The target is an integral membrane protein from the fungal class Sordariomycetes, or possibly one domain of it. The site, approached here by an 89-residue minibinder, is formed mostly by helices, with a few loop residues.

Target sequence: MSIQAIADASNFSFGAACILSALPFVGVPFPNKRAADYYAGKSRWMSELSGGWLSPAQAGVFGAALRVAVGTAVLLPGTREAALLANGAIVTYGTFAARRDGKPMLPQWGMLGAVAWCFVLGRLAR

Starting binder: SRERIKEKLAKIYLKYLFFPYESFFFLFVVVTVYAIADDDDADDDKVEELFELVVELKDLLDDEDIDEDKVFETGGKILKIMIDYILSQ

Predicted starting complex, target first:
């Protein structure tokens, strides 16, 4: 198995999961209760991060659009690196905000690891 | 057997792909372990050890109360084996 094959599969998994994770934000909840509860709380938290300018529903729609955009960009080799860097910056802010606000840290560390994994493997496969 | 391990990994992958918890890294763990299990040159004992760790990690992530310290410990063991495999290629 080549590094290229693992990198390709990882970037596909990232992009696909990123897009699929937009579904709870537009009213299609995951059947798993813990995942559904996590995403429902996330919309409320994103609303709070906007200073209340966005309702939880509006923040959710914006988060969904962002996930679709980033996921699609990761699936396309021409925009993949830029999308991973942009997502890394967003998640870095989210990690600090989660620590500050007492939110679960495991999702933040997992996403940072995912971005790093995809980016590093993509560079090594060159 | 390796084919049974690969079948179980595929089921785990599909479960977490369609219902991603916010931590996407587990998907990469499953994909990488599947690739190692598919390598005829990989040590059968290491493939078995790796699969047992993946199942342990899955059970930890499925738990009602996630023990984050144990997740990092188990994930670290898996990551070390995966990195060692990648560097040996």
């Amino acid at each position: 198995m080549s590094i290229q094959a693992i990198a390709d599969a990882s970037n596909f998994s990232f992009g696909a999961a990123c897009i699929l994770s937009a579904l709870p934000f537009v009213g299609v909840p995951f059947p798993n209760k813990r995942a559904a509860d996590y995403y429902a709380g996330k919309s409320r938290w994103m609303s709070e991060l906007s200073g209340g300018w966005l309702s939880p529903a509006q923040a959710g729609v914006f988060g969904a659009a962002l996930r679709v955009a980033v996921g699609t960009a990761v699936l396309l080799p021409g925009t993949r690196e830029a999308a991973l860097l942009a997502n890394g910056a967003i998640v870095t802010y989210g990690t600090f905000a989660a620590r500050r606000d007492g939110k679960p840290m495991l999702p933040q560390w997992g996403m940072l690891g995912a971005v790093a994994w995809c980016f590093v493997l993509g560079r090594l496969a060159r | 057997s390796r084919e049974r391990i690969k079948e179980k990994l595929a089921k785990i992958y599909l479960k977490y792909l369609f219902f991603p918890y916010e931590s996407f890294f587990f998907l990469f763990v499953v994909v990488t372990v599947y690739a190692i299990a598919d390598d005829d040159d990989a040590d059968d004992d290491k493939v078995e050890e790796l699969f047992e760790l993946v199942v342990e990690l899955k059970d930890l992530l499925d738990d009602e109360d996630i023990d984050e310290d144990k997740v990092f410990e188990t994930g670290g063991k898996i990551l070390k084996i995966m990195i060692d495999y990648i560097l040996s290629q």

All structures here are predicted, and every binding outcome is computed from their interfaces rather than measured. Each candidate mutates the best design so far and is compared with it.

## Candidate 1: A35L

A35L is predicted to boost binding and is carried forward. On binder helix 2, alanine already touches target M1 and I6. Leucine keeps both partners and probably fills the space between them more fully, while binder I86 also reaches I6.

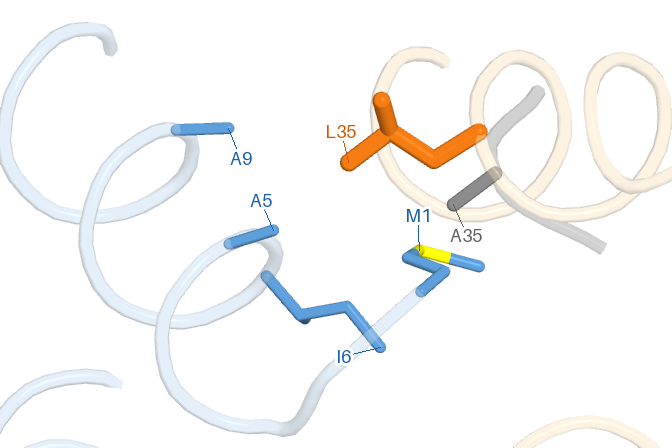
A35L with target M1, A5, I6 and A9, showing the old side chain in gray, the new in orange and target residues in blue. These views use one predicted model apiece and draw its polar contacts as dashes; a bond that most other predictions lack is treated as absent in the text.

## Candidate 2: F18I and I36P

Together, F18I and I36P are predicted to bind worse. In helix 1, isoleucine only grazes target L20, which phenylalanine packed against. Proline may distort helix 2, which would fit binder F25 and M82 losing target W117, but neither mutation can be blamed alone.

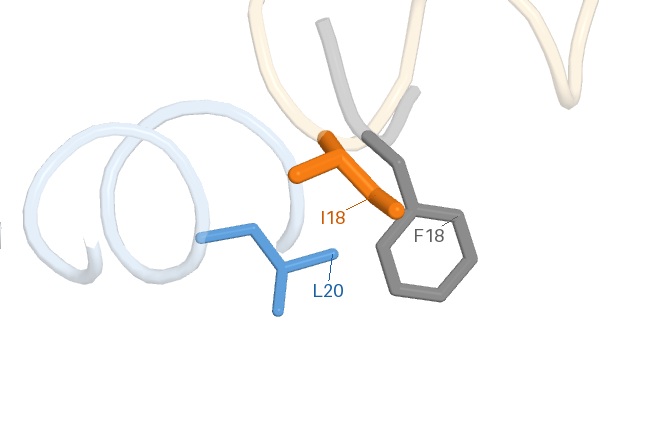
F18I beside target L20.

## Candidate 3: L17K

The predicted effect of L17K is negative. This helix 1 leucine rests on target A16, A17 and L20, whereas lysine finds no stable partner. A charge likely suits that nonpolar patch poorly.

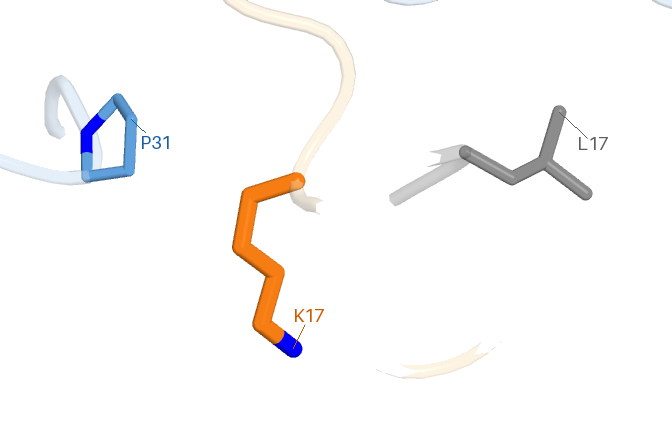
L17K with target P31, the old binder overlaid on the new pose.

## Candidate 4: L17I

L17I is predicted to be neutral. Isoleucine loses target L20 but retains A16 and A17, suggesting that hydrophobic character matters more here than exact shape.

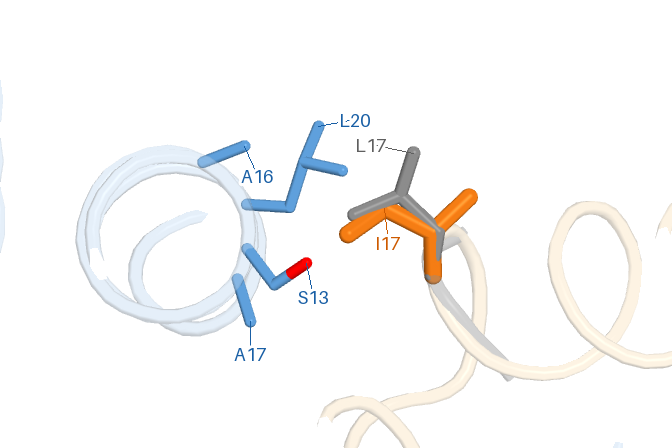
L17I with target S13, A16, A17 and L20.

## Candidate 5: P20A

P20A leaves predicted binding about the same. The proline, in the loop before helix 2, touches target S21 and F30. Alanine makes no lasting contact, so that packing appears dispensable.

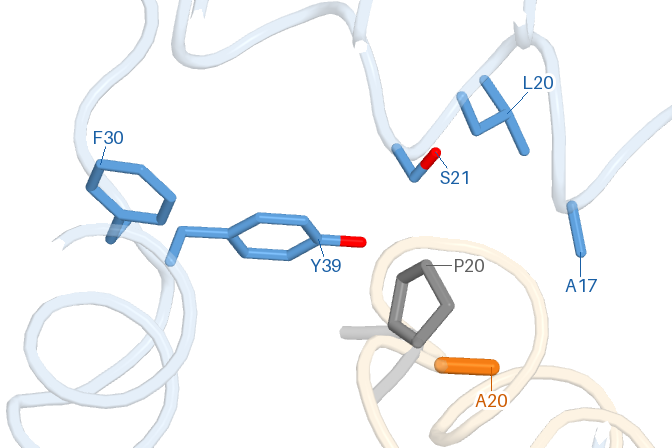
P20A near target S21, F30 and Y39.

## Candidate 6: S23Y

S23Y is predicted to make little difference. This helix 2 position trades target G110 for L106 and P107, and binder E22 gains salt bridges to target K42 and R67. The contacts don't explain why this brings no benefit.

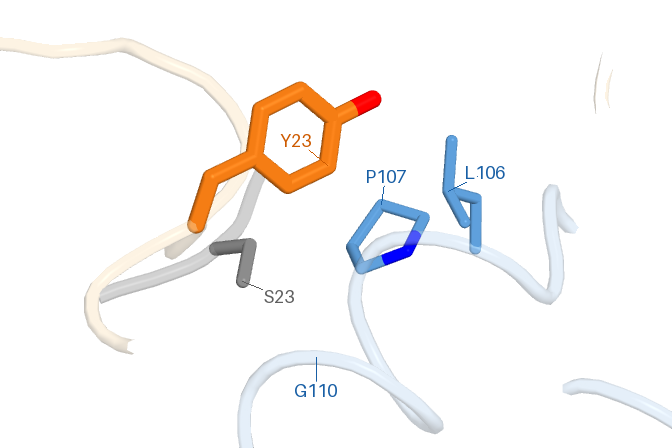
S23Y with target L106, P107 and G110.

## Candidate 7: Y21N

For Y21N, the predicted effect is neutral. At the start of helix 2, tyrosine leans on target R34 and A35, while asparagine just brushes A35 and Y39. The ring apparently contributes little.

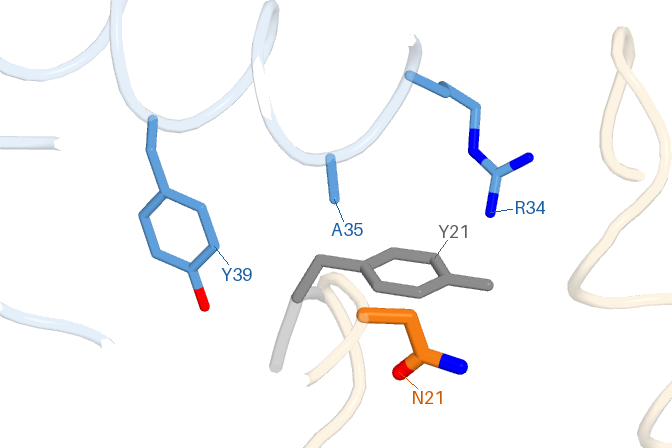
Y21N beside target R34, A35 and Y39.

## Candidate 8: F24K

F24K is predicted to diminish binding. From helix 2, lysine reaches the same target residues as phenylalanine: F14, A17, C18 and M111. The likely cost is placing a positive charge in that greasy pocket, close to the like charge of target R67.

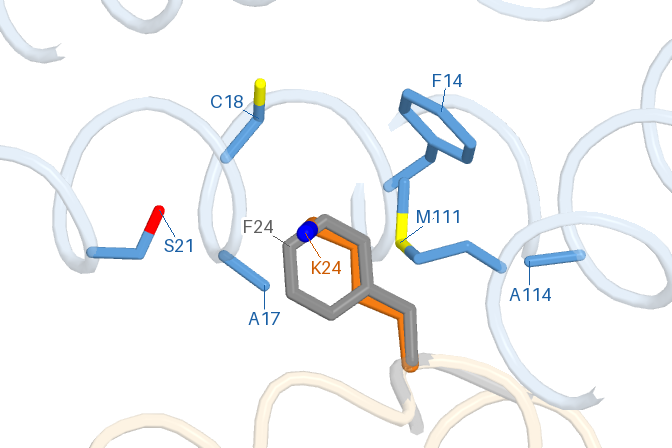
F24K among target F14, A17, C18 and M111.

## Candidate 9: L17E

L17E is predicted to be deleterious. Glutamate gives up target A16, A17 and L20 for glancing contact with P31 and N32. With both charges disfavored and isoleucine tolerated, position 17 seems to need a nonpolar side chain.

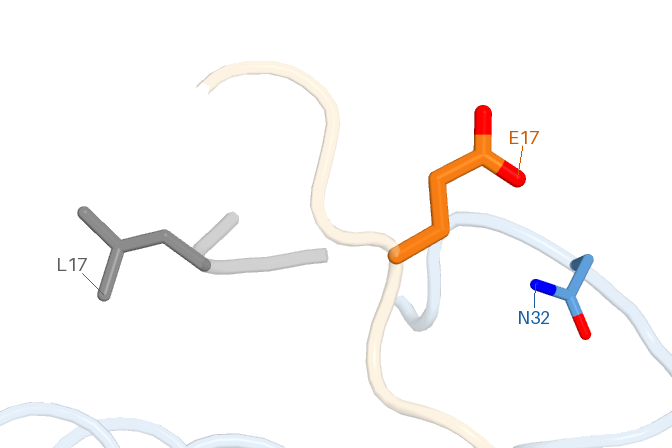
L17E with target N32, the old binder overlaid on the new pose.

## Candidate 10: Y13F

With Y13F, the design is predicted to bind worse. Removing the hydroxyl from this helix 1 residue eliminates its hydrogen bond to target S13 and most of its packing there. That bond may help seat the binder, since binder F25 and T32 also lose contacts.

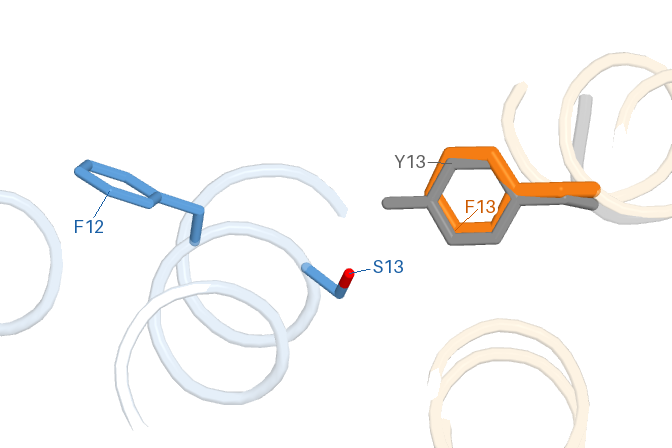
Y13F next to target F12 and S13.

## Candidate 11: Y21D

Y21D is predicted to bind far better, and it joins A35L in the best design so far. Where tyrosine lay against target R34 and A35, aspartate forms salt bridges with K42 and R67, hydrogen bonds with Y38 and Y39, and packs against P107 and M111. Asparagine is similar in size yet was neutral, so the negative charge is probably what makes this basic pocket productive.

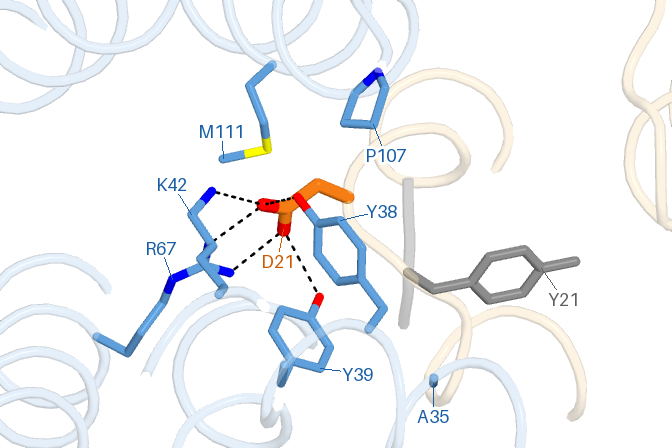
Y21D among target Y38, Y39, K42 and R67.

## Candidate 12: D21Y and D63R

Combining D21Y with D63R has a strongly negative predicted effect. Tyrosine returns to target R34 and A35 and still touches Y38, but the salt bridges and hydrogen bonds of aspartate are gone. Binder loop residue R63 adds a backbone hydrogen bond with target R34. The reversion is the likelier cause, given candidate 11, though D63R is never tested alone.

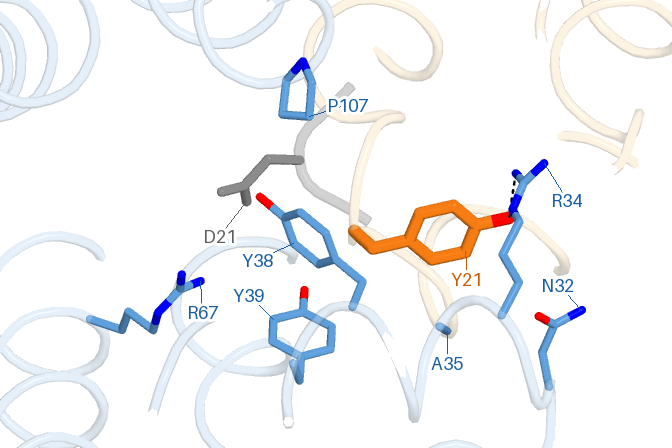
D21Y with target R34, A35, Y38 and R67.

## Candidate 13: E22T

E22T is predicted to diminish binding sharply. On helix 2, glutamate spans target L106 and P107, while threonine reaches only P107. Binder D21 also loses its packing and backbone hydrogen bond with target Y39, and binder I66 loses target L106. The short, branched side chain may therefore unsettle the neighboring aspartate.

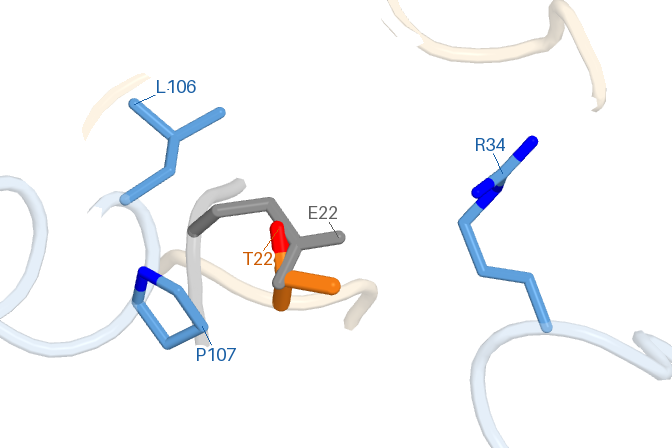
E22T near target R34, L106 and P107.

## Candidate 14: D21V

D21V is predicted to be highly deleterious. Valine touches target A35 and Y38 but cannot replace the salt bridges or side-chain hydrogen bonds. This single mutation supports the idea that the pocket needs an acid.

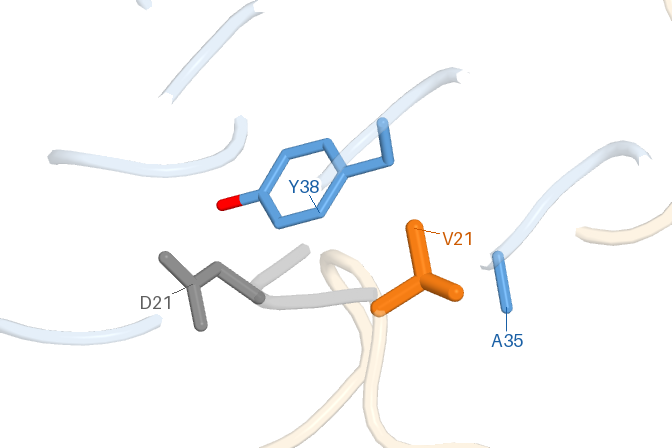
D21V with target A35 and Y38, the old binder overlaid on the new pose.

## Candidate 15: F28L and L79V

The pair F28L and L79V is predicted to be beneficial, and both are kept. In helix 2, leucine retains target S10, S13, F14, A114 and W117, losing only C18. In helix 4, valine gives up contact with W117. Meanwhile binder F24, L27 and T32 gain target F14, S13 and W117, respectively. Smaller side chains may let helix 2 settle more snugly, but the credit cannot be divided between them.

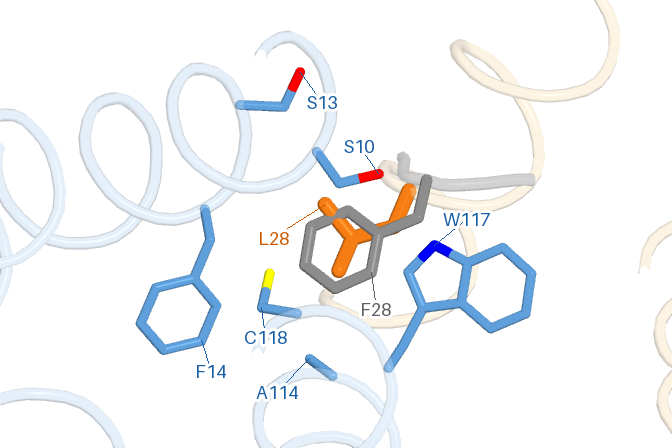
F28L among target S10, S13, F14, A114, W117 and C118.

## Candidate 16: F18V

Predicted binding is essentially unchanged by F18V. Valine keeps target L20 and F30 and adds P24, while contact with P31 and a backbone hydrogen bond to N32 disappear. A smaller hydrophobic residue seems adequate here.

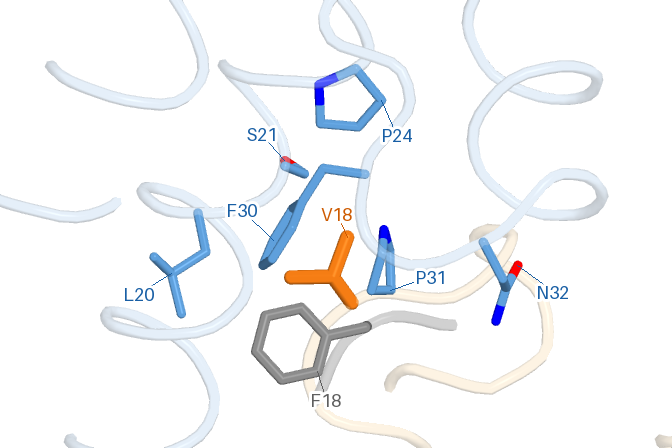
F18V with target L20, P24, F30, P31 and N32.

## Candidate 17: F25R

F25R is predicted to bind far worse. The helix 2 phenylalanine covers target G113, A114 and W117, whereas arginine touches only G110. The small glycine and alanine probably leave a flat, nonpolar surface that suits a ring much better than a flexible, charged chain.

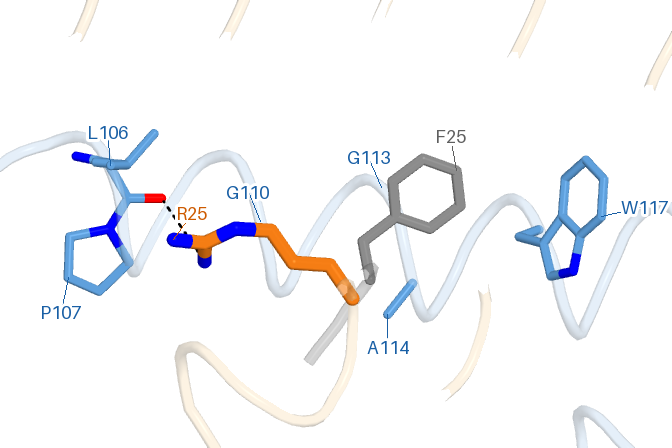
F25R beside target G110, G113, A114 and W117.

## Candidate 18: F19I

The predicted effect of F19I is negligible. This loop position exchanges target N32 for A17 and a backbone hydrogen bond with Y39. Binder D21 loses its own backbone bond to Y39 and binder L17 loses packing, so gains and losses may cancel.

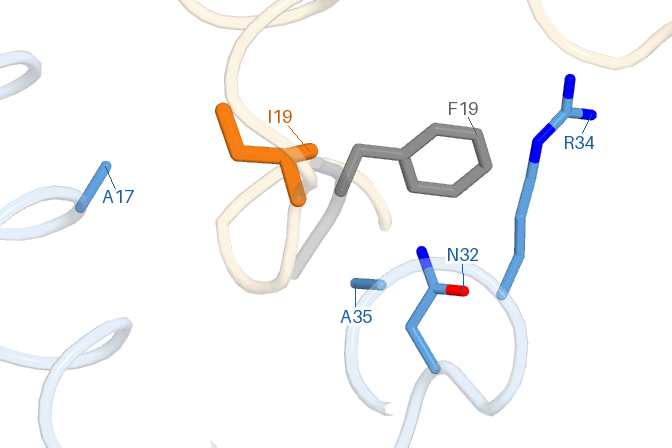
F19I near target A17, N32, R34 and A35.

## Candidate 19: L35I and D38M

L35I with D38M is predicted to be neutral. At the end of helix 2, isoleucine preserves contact with target M1 and I6, and methionine packs against M1, which aspartate hardly reached. Binder Y85 and Q89 lose contacts with M1, perhaps offsetting that gain.

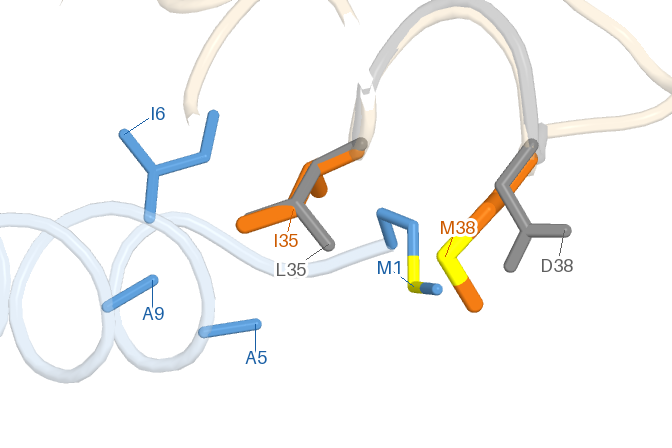
L35I and D38M with target M1, A5, I6 and A9.

## The final design and what the target favors

The best design overall is candidate 15, carrying Y21D, F28L, A35L and L79V. It is predicted to bind far better than the start, with a confidently modelled interface.

Final binder: SRERIKEKLAKIYLKYLFFPDESFFFLLVVVTVYLIADDDDADDDKVEELFELVVELKDLLDDEDIDEDKVFETGGKIVKIMIDYILSQ

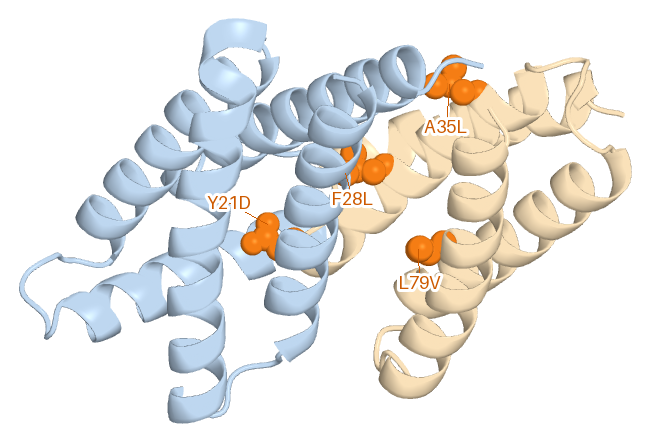
The final complex, with the target in pale blue, the binder in pale orange and the side chains of Y21D, F28L, A35L and L79V as orange spheres.

The predictions favor a hydrophobic helical face anchored by a precisely placed acid. That acid is binder D21, which meets target K42, R67, Y38 and Y39, with glutamate preferred over threonine beside it at 22. The face calls for an aliphatic residue at binder position 17, phenylalanines at 24 and 25, and a nonpolar residue larger than alanine at 35. Tyrosine at 13 supplies a useful hydroxyl for target S13, and binder L28 and V79 are favored as a pair.

Binder positions 18, 19, 20 and 23 each tolerate a substitution without predicted gain. The changes to avoid are losing the acid at 21, putting either charge at 17, putting a positive charge at 24 or 25 and, more tentatively, introducing proline into helix 2.